An aspartate surrounded by hydrophobic side chains marks the binding site on the target, an archaeal HIT domain-containing protein. The binder is a helical miniprotein of 82 residues. Nothing here has been assayed: all structures and effects on binding are model predictions.

Target sequence: MDSCTRCLNSNPHNFVVVLSPTNMAEPTIFEKIISGEVPGNFVCRGSNWAAFLDVFPRSEGHTLVVPYRPVQRISDLSKDEITELFSGVQETQQKLGEYFGTTDFTVMVHDGPLAGQEIPHVHVHIIPRIEGDGGGALPLLFPNSKPPNPPDYQTLSELCNRIMEAQS

Starting binder: SDKRERRQRAFSLLYELGLYQMMAAYMKEKGLAGDGEESKELLKEIEKTYNKLKKMAEEDPSLEYYLKQAEKLYEKMKKILQ

Here is the predicted structure of the unmutated complex.
């Protein structure tokens, strides 16, 4: 196993590509970051997850927390994996919060392509929130929706029943 | 699924180019960019990645946005690493 000393980024090792035989599935870009094949700026990492700065940040400190196993959907993670991933989220929030002086974060997952997932590998976005950062909240994801006023409890009750009856 | 999958693949390639740009910029600031073997190896990886995206965009015009972003990164990295 080659020790990599040629990487010039702050924390990542230089990459040395060890090519597998043909017919191997291509790794996701997050797998490549985790393995050190491409550079990354890690905030912290655990035994089966890593946290690194997004290369296209929406705001200063925008960080991704990613499981090592490259599944596309949260529901594909085991209970142990989801527990470890969200312990990583907590650790990342603590480190970012100490640096940025905030306890407020946007934490979100785009779970699936209809929700805007652009890389098919689970990643939790963590964005530290500071007054005046220009960011928004949930309504910006649904700019054309209007919550009912007054609330429609009959429709909600009937929908809830239909959801429960559709159990698999 | 095919249209969304192509966009995901295109974005993944653009993301990878962004990471290479970060490395190239770091090398420039440290005076390490130029005729060295590291610059040549990085440029080879950049060209492979860029050409994959370019080929996809030639076959699917809806990916033009990603190609234009990739071209900007590629030209910057060539100036740094050559």
């Amino acid at each position: 196993m080659d020790s990599c000393t040629r990487c010039l980024n702050s924390n990542p090792h230089n990459f040395v590509v060890v090519l597998s035989p043909t017919n191997m599935a291509e790794p996701t870009i997050f797998e490549k970051i985790i393995s050190g094949e491409v550079p990354g700026n890690f905030v912290c990492r655990g035994s089966n997850w890593a946290a690194f700065l997004d290369v296209f940040p929406r705001s200063e400190g925008h960080t991704l927390v990613v499981p090592y196993r490259p599944v596309q959907r949260i529901s594909d993670l085991s209970k142990d994996e989801i527990t470890e991933l969200f312990s990583g989220v907590q650790e990342t929030q603590q480190k970012l919060g100490e640096y940025f002086g905030t306890t407020d974060f946007t934490v979100m997952v785009h779970d699936g392509p209809l929700a805007g997932q652009e890389i098919p590998h689970v990643h939790v976005h963590i964005i530290p929130r500071i007054e005046g950062d220009g960011g928004g909240a949930l309504p910006l994801l649904f700019p054309n929706s209007k919550p009912p006023n007054p609330p429609d409890y009959q429709t909600l009750s009937e929908l809830c029943n239909r959801i429960m009856e559709a159990q698999s | 699924s095919d249209k969304r999958e192509r966009r995901q693949r295109a974005f993944s390639l653009l993301y990878e180019l962004g990471l290479y740009q970060m490395m190239a910029a770091y090398m420039k600031e440290k005076g390490l960019a130029g005729d060295g073997e590291e610059s040549k190896e990085l440029l080879k990886e950049i060209e492979k990645t860029y050409n994959k995206l370019k080929k996809m965009a030639e076959e699917d015009p809806s990916l033009e946005y990603y190609l234009k972003q990739a071209e900007k990164l590629y030209e910057k990295m060539k100036k740094i690493l050559q």

The binder's first helix lies across the site, presenting Tyr15 to that aspartate, target Asp54. Each variant is made from, and compared with, the incumbent, the best design so far.

## Variant 1: positions 14, 20 and 52

This variant has isoleucine in place of Leu14, glutamine in place of Tyr20 and glutamate in place of Lys52. The original residues meet target Phe56, Val38 and Glu26, respectively. The predicted loss is large. Ile14 still reaches target Phe56, but the Tyr20 packing and Lys52 salt bridge disappear and the binder shifts, perhaps for want of these anchors.

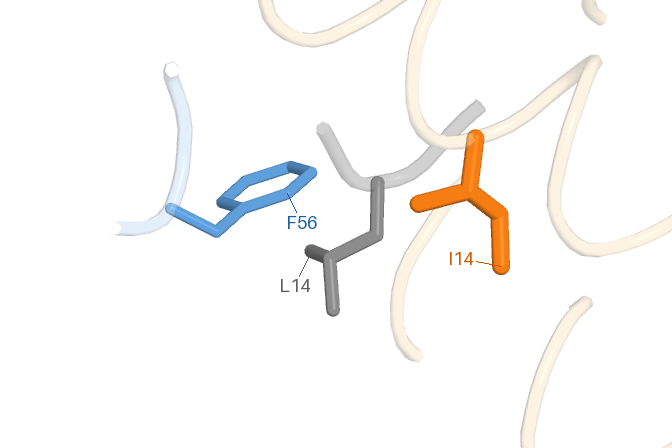
Isoleucine (orange) in place of Leu14 (gray), beside target Phe56 (blue). These views use one predicted model apiece and draw its polar contacts as dashes; the description keeps to bonds found in a majority of the models.

## Variant 2: positions 4 and 69

Glutamate stands in place of both Arg4, which rests on target Pro113 and Leu114, and Gln69, a third-helix residue without a steady partner. Predicted binding is essentially unchanged, and the incumbent stays. Glu4 still touches target Pro113, suggesting that arginine is dispensable here.

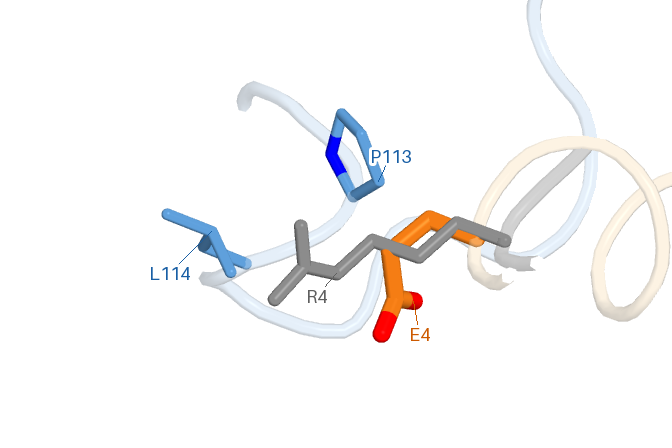
Glutamate in place of Arg4, with target Pro113 and Leu114.

## Variant 3: position 45

Lysine is put in place of Glu45, a second-helix residue with no lasting target contact. The substitution is predicted to stabilize the complex and is carried forward. Lys45 only grazes target Glu37, so the benefit plausibly comes from exchanging a like charge for an opposite one nearby.

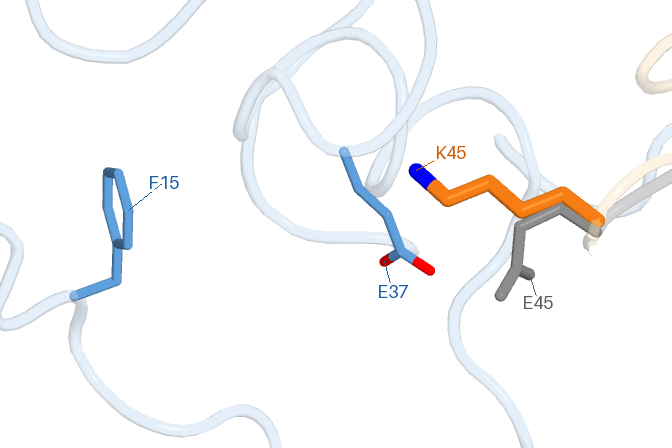
Lysine in place of Glu45, with target Phe15 and Glu37.

## Variant 4: positions 15 and 16

Alanine in place of Tyr15 accompanies asparagine in place of Glu16. The tyrosine lies among hydrophobic side chains, hydrogen-bonding to target Asp54 and the Val55 backbone; the glutamate pairs with target Lys32. The variant underperforms severely in silico. Its placement on the target is unreliable, so the loss of those interactions is only a probable cause.

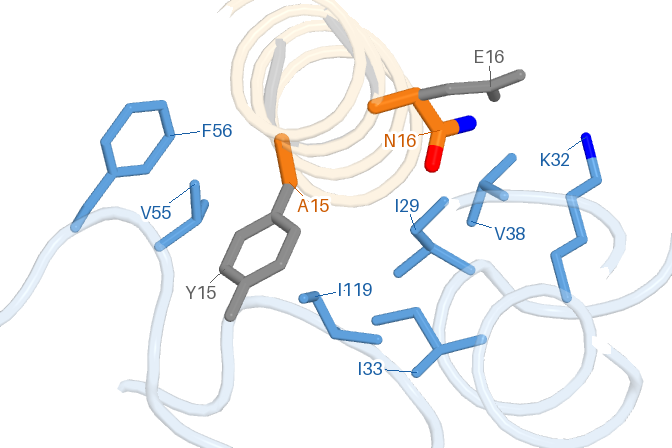
Alanine in place of Tyr15 and asparagine in place of Glu16, overlaid on the earlier pose near target Ile29, Lys32 and Val55.

## Variant 5: positions 12 and 18

Methionine in place of Ser12 and leucine in place of Gly18 enlarge two first-helix residues that skim the target near Ile29 and Val55, respectively. A large predicted loss follows. Both new side chains pack against the target, but binder Tyr15 loses its packing against target Asp54. The added bulk may keep the helix from seating properly.

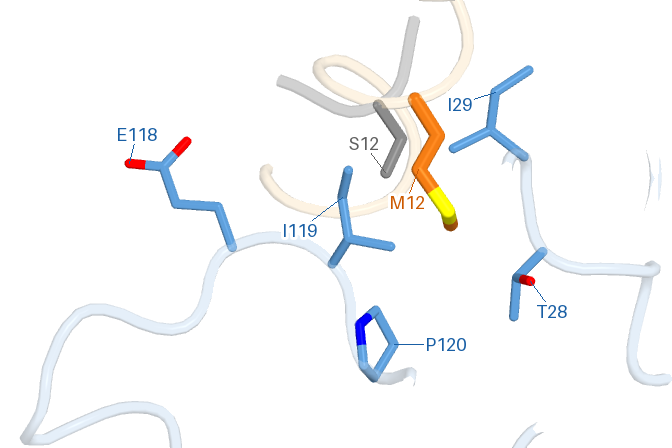
Methionine in place of Ser12, with target Thr28, Ile29, Ile119 and Pro120.

## Variant 6: positions 2 and 19

Threonine in place of Asp2, a loop residue off the interface, joins alanine in place of Leu19, which contacts target Ile29, Ile33, Val38, Pro39 and Val55. The variant outperforms the incumbent in silico and succeeds it. Ala19 makes only faint contact, but binder Tyr15 trades target Ile29 for Ile33, and binder Tyr20 gains target Pro39. A smaller residue may let these rings settle, although neither substitution is tested alone.

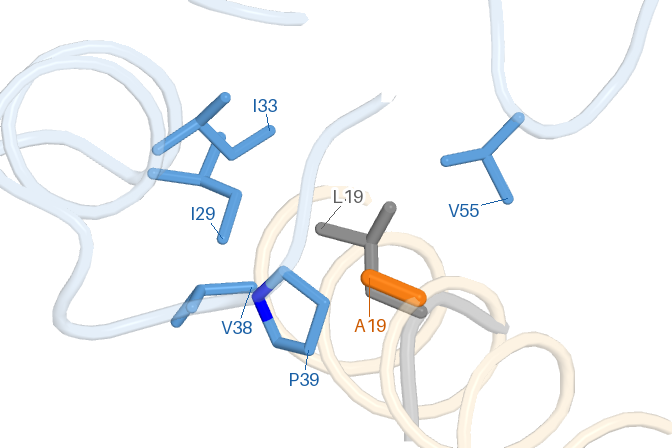
Alanine in place of Leu19, with target Ile33, Val38, Pro39 and Val55.

## Variant 7: positions 8, 9 and 22

The substitutions are glutamate in place of Gln8, lysine in place of Arg9 and asparagine in place of Met22. The outgoing residues respectively hydrogen-bond to the target's Gln117 backbone, pair with its Glu26 and lean on its Val55. Together they bring a predicted gain, and all three are kept. Glu8 stays against target Pro120, but the hydrogen bond and salt bridge vanish and Asn22 scarcely reaches the target. The contacts do not explain the gain.

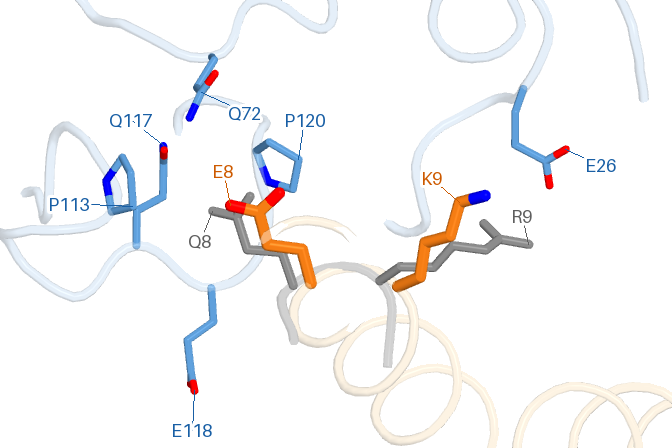
Glutamate in place of Gln8 and lysine in place of Arg9, with target Glu26, Gln117 and Pro120.

## Variant 8: positions 4, 11 and 19

Tryptophan appears in place of Arg4, which touches target Pro113. Valine stands in place of both Phe11, which covers target Glu118 and Ile119, and Ala19, which brushes target Val38, Pro39 and Val55. The combination is predicted to destabilize the complex greatly. Trp4 finds no new partner, Val11 loses target Ile119, and the contacts that binder Tyr15 and Tyr20 gained in variant 6 disappear. Too little bulk at position 11 and too much at 19 may both contribute.

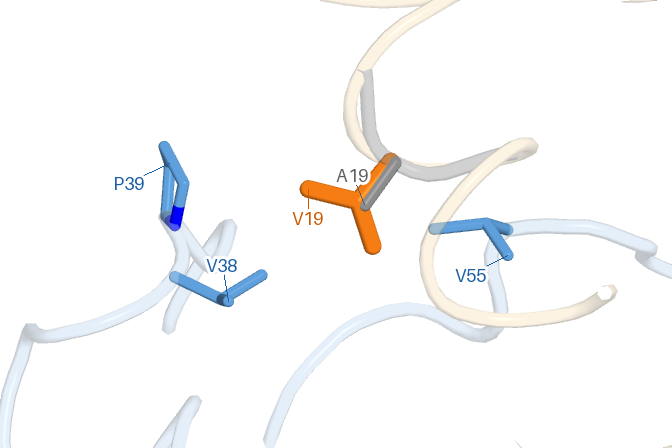
Valine in place of Ala19 near target Val38, Pro39 and Val55, with the earlier binder overlaid on the new pose.

## Variant 9: position 20

Arginine is introduced in place of Tyr20, whose ring lies on target Val38 and Pro39. The result is a predicted loss. Arg20 gives up that packing and hydrogen-bonds to the target's Glu37 backbone, while binder Lys45 loses its own bond there. Nonpolar contact thus seems to be sacrificed for no net polar benefit.

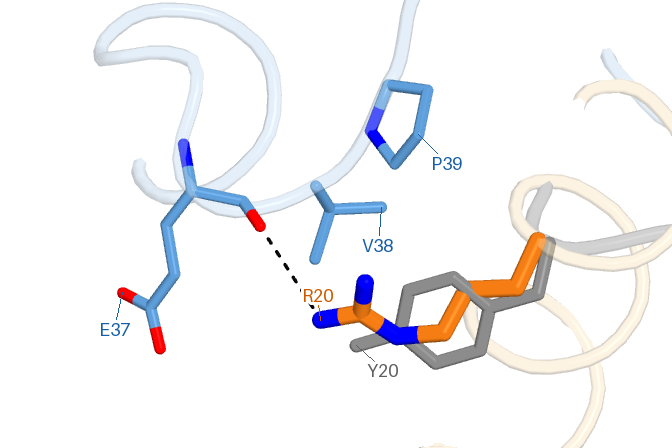
Arginine in place of Tyr20, with target Glu37, Val38 and Pro39.

## Variant 10: positions 11, 20 and 66

Arginine in place of Tyr20 recurs, with methionine in place of Phe11 and glutamate in place of Tyr66, a third-helix residue that grazes target Glu118. The variant underperforms in silico. Arg20 behaves as before, Met11 misses target Ile119, and Glu66 has no stable partner. Since arginine alone is unfavorable, the roles of the other two remain unclear.

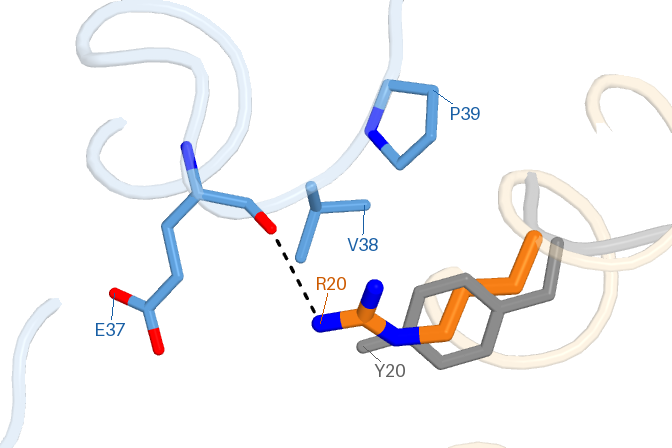
Arginine in place of Tyr20 in this combination, beside target Glu37, Val38 and Pro39.

## Variant 11: positions 8, 14 and 15

Phenylalanine in place of Glu8, asparagine in place of Leu14 and methionine in place of Tyr15 alter residues facing target Pro120, Phe56 and Asp54, respectively. The predicted loss is steep. Phe8 packs more widely, but Asn14 hardly meets target Phe56, and Met15 lacks the tyrosine's hydrogen bonds and much of its packing. Extra contact at the edge apparently cannot offset a depleted center.

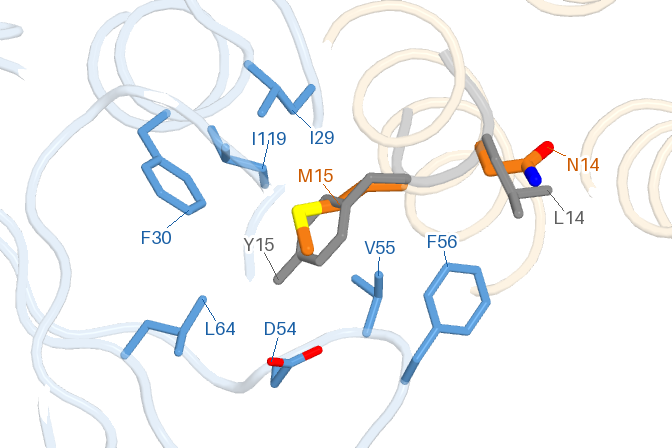
Methionine in place of Tyr15 and asparagine in place of Leu14, with target Asp54, Val55 and Phe56.

## Variant 12: positions 16 and 23

Asparagine stands in place of both Glu16, which contacts target Ile29, Lys32 and Val38, and Met23, which rests on target Pro39. The pair is predicted to destabilize the complex sharply, and no dependable binding geometry emerges. Short, neutral asparagine probably reproduces neither the salt bridge nor the nonpolar contact.

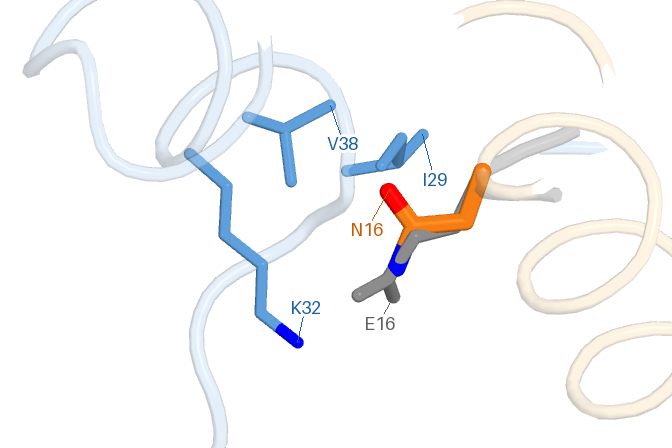
Asparagine in place of Glu16, with target Ile29, Lys32 and Val38.

## Variant 13: positions 8 and 11

Glutamine returns in place of Glu8, beside target Pro120, with aspartate in place of Phe11, over target Glu118 and Ile119. In silico, the variant underperforms. Gln8 preserves the proline contact, whereas Asp11 loses target Ile119 and brings a negative charge close to target Glu118, a likely source of repulsion.

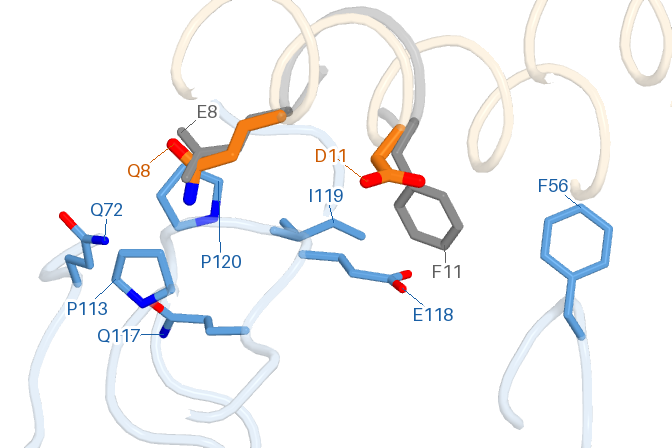
Glutamine in place of Glu8 and aspartate in place of Phe11, with target Glu118, Ile119 and Pro120.

## Variant 14: positions 8 and 15

Glutamine in place of Glu8 now accompanies arginine in place of Tyr15, the hydrogen-bond partner of target Asp54. A large predicted loss results. Gln8 bonds to the target's Gln117 backbone, and Arg15 forms a salt bridge with target Asp54 but misses Phe30, Ile33 and the Val55 backbone bond. Charge pairing seems a poor exchange for a ring in so hydrophobic a pocket.

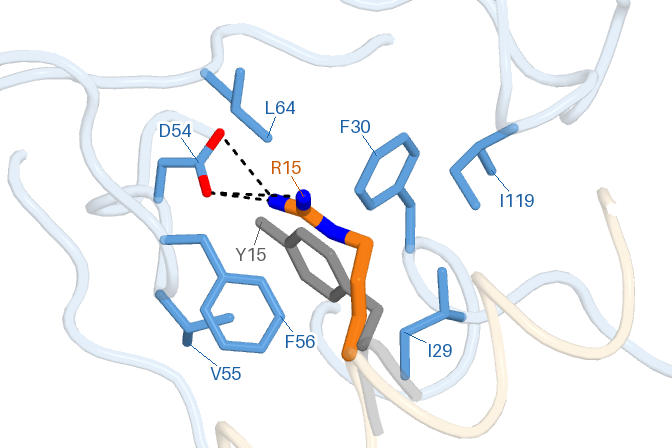
Arginine in place of Tyr15, with target Phe30, Asp54, Val55 and Phe56.

## Variant 15: positions 19 and 22

Tyrosine in place of Ala19 and tryptophan in place of Asn22 enlarge two residues in light contact with target Val55. The variant underperforms heavily in silico. Tyr19 reaches target Phe52 and the Leu53 backbone, and Trp22 covers target Pro39 through Asn41. Binder Tyr15, however, loses target Phe30, Ile33 and its bond to Val55, suggesting that the new rings partly lever it from its pocket.

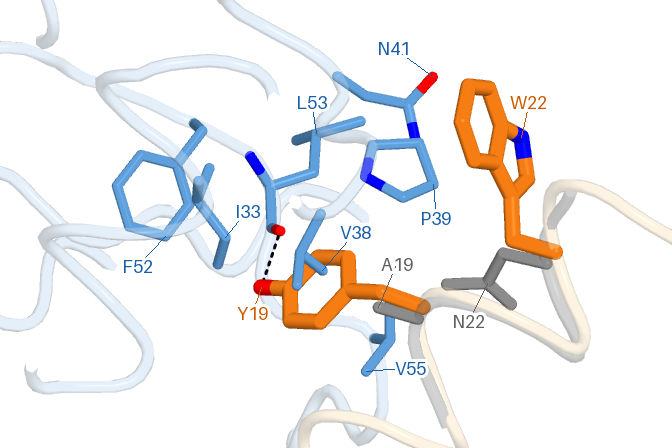
Tyrosine in place of Ala19 and tryptophan in place of Asn22, with target Pro39, Asn41, Phe52 and Val55.

## The resulting design

Variant 7 is the best overall, with a large predicted gain over the start. It carries Thr2, Glu8, Lys9, Ala19, Asn22 and Lys45.

Final binder: STKRERREKAFSLLYELGAYQNMAAYMKEKGLAGDGEESKELLKKIEKTYNKLKKMAEEDPSLEYYLKQAEKLYEKMKKILQ

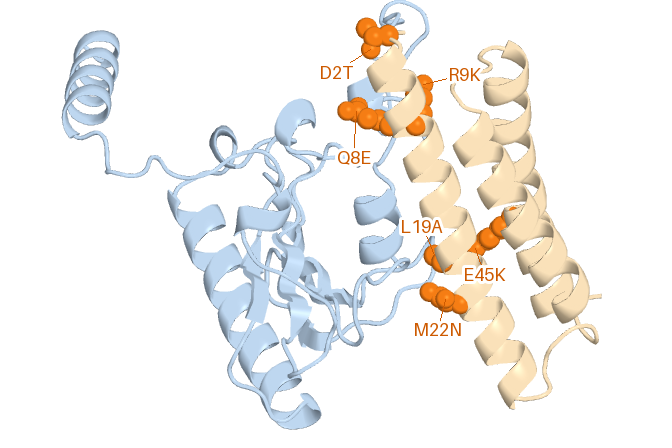
The final complex, with the target pale blue, the binder pale orange and side chains that differ from the start as orange spheres.

The predictions favor a helix centered on tyrosine at position 15, its ring among target Phe30, Ile33, Phe56 and Ile119, with hydrogen bonds to target Asp54 and the Val55 backbone. Around it they favor large side chains with nonpolar surface: binder Phe11, Leu14, Tyr20 and Met23, against target Ile119, Phe56, Val38 and Pro39, respectively. Complementary charges complete the interface, with binder Glu16 at target Lys32 and binder Lys45 near target Glu37. Only positions 20 and 45 are varied alone, so the other preferences are inferred from combinations.

The predictions disfavor a negative charge at position 11, arginine at 15 or 20, and bulk at 12, 18 or 19. Small residues appear to suit those last positions because they leave Tyr15 free to sit fully in its pocket.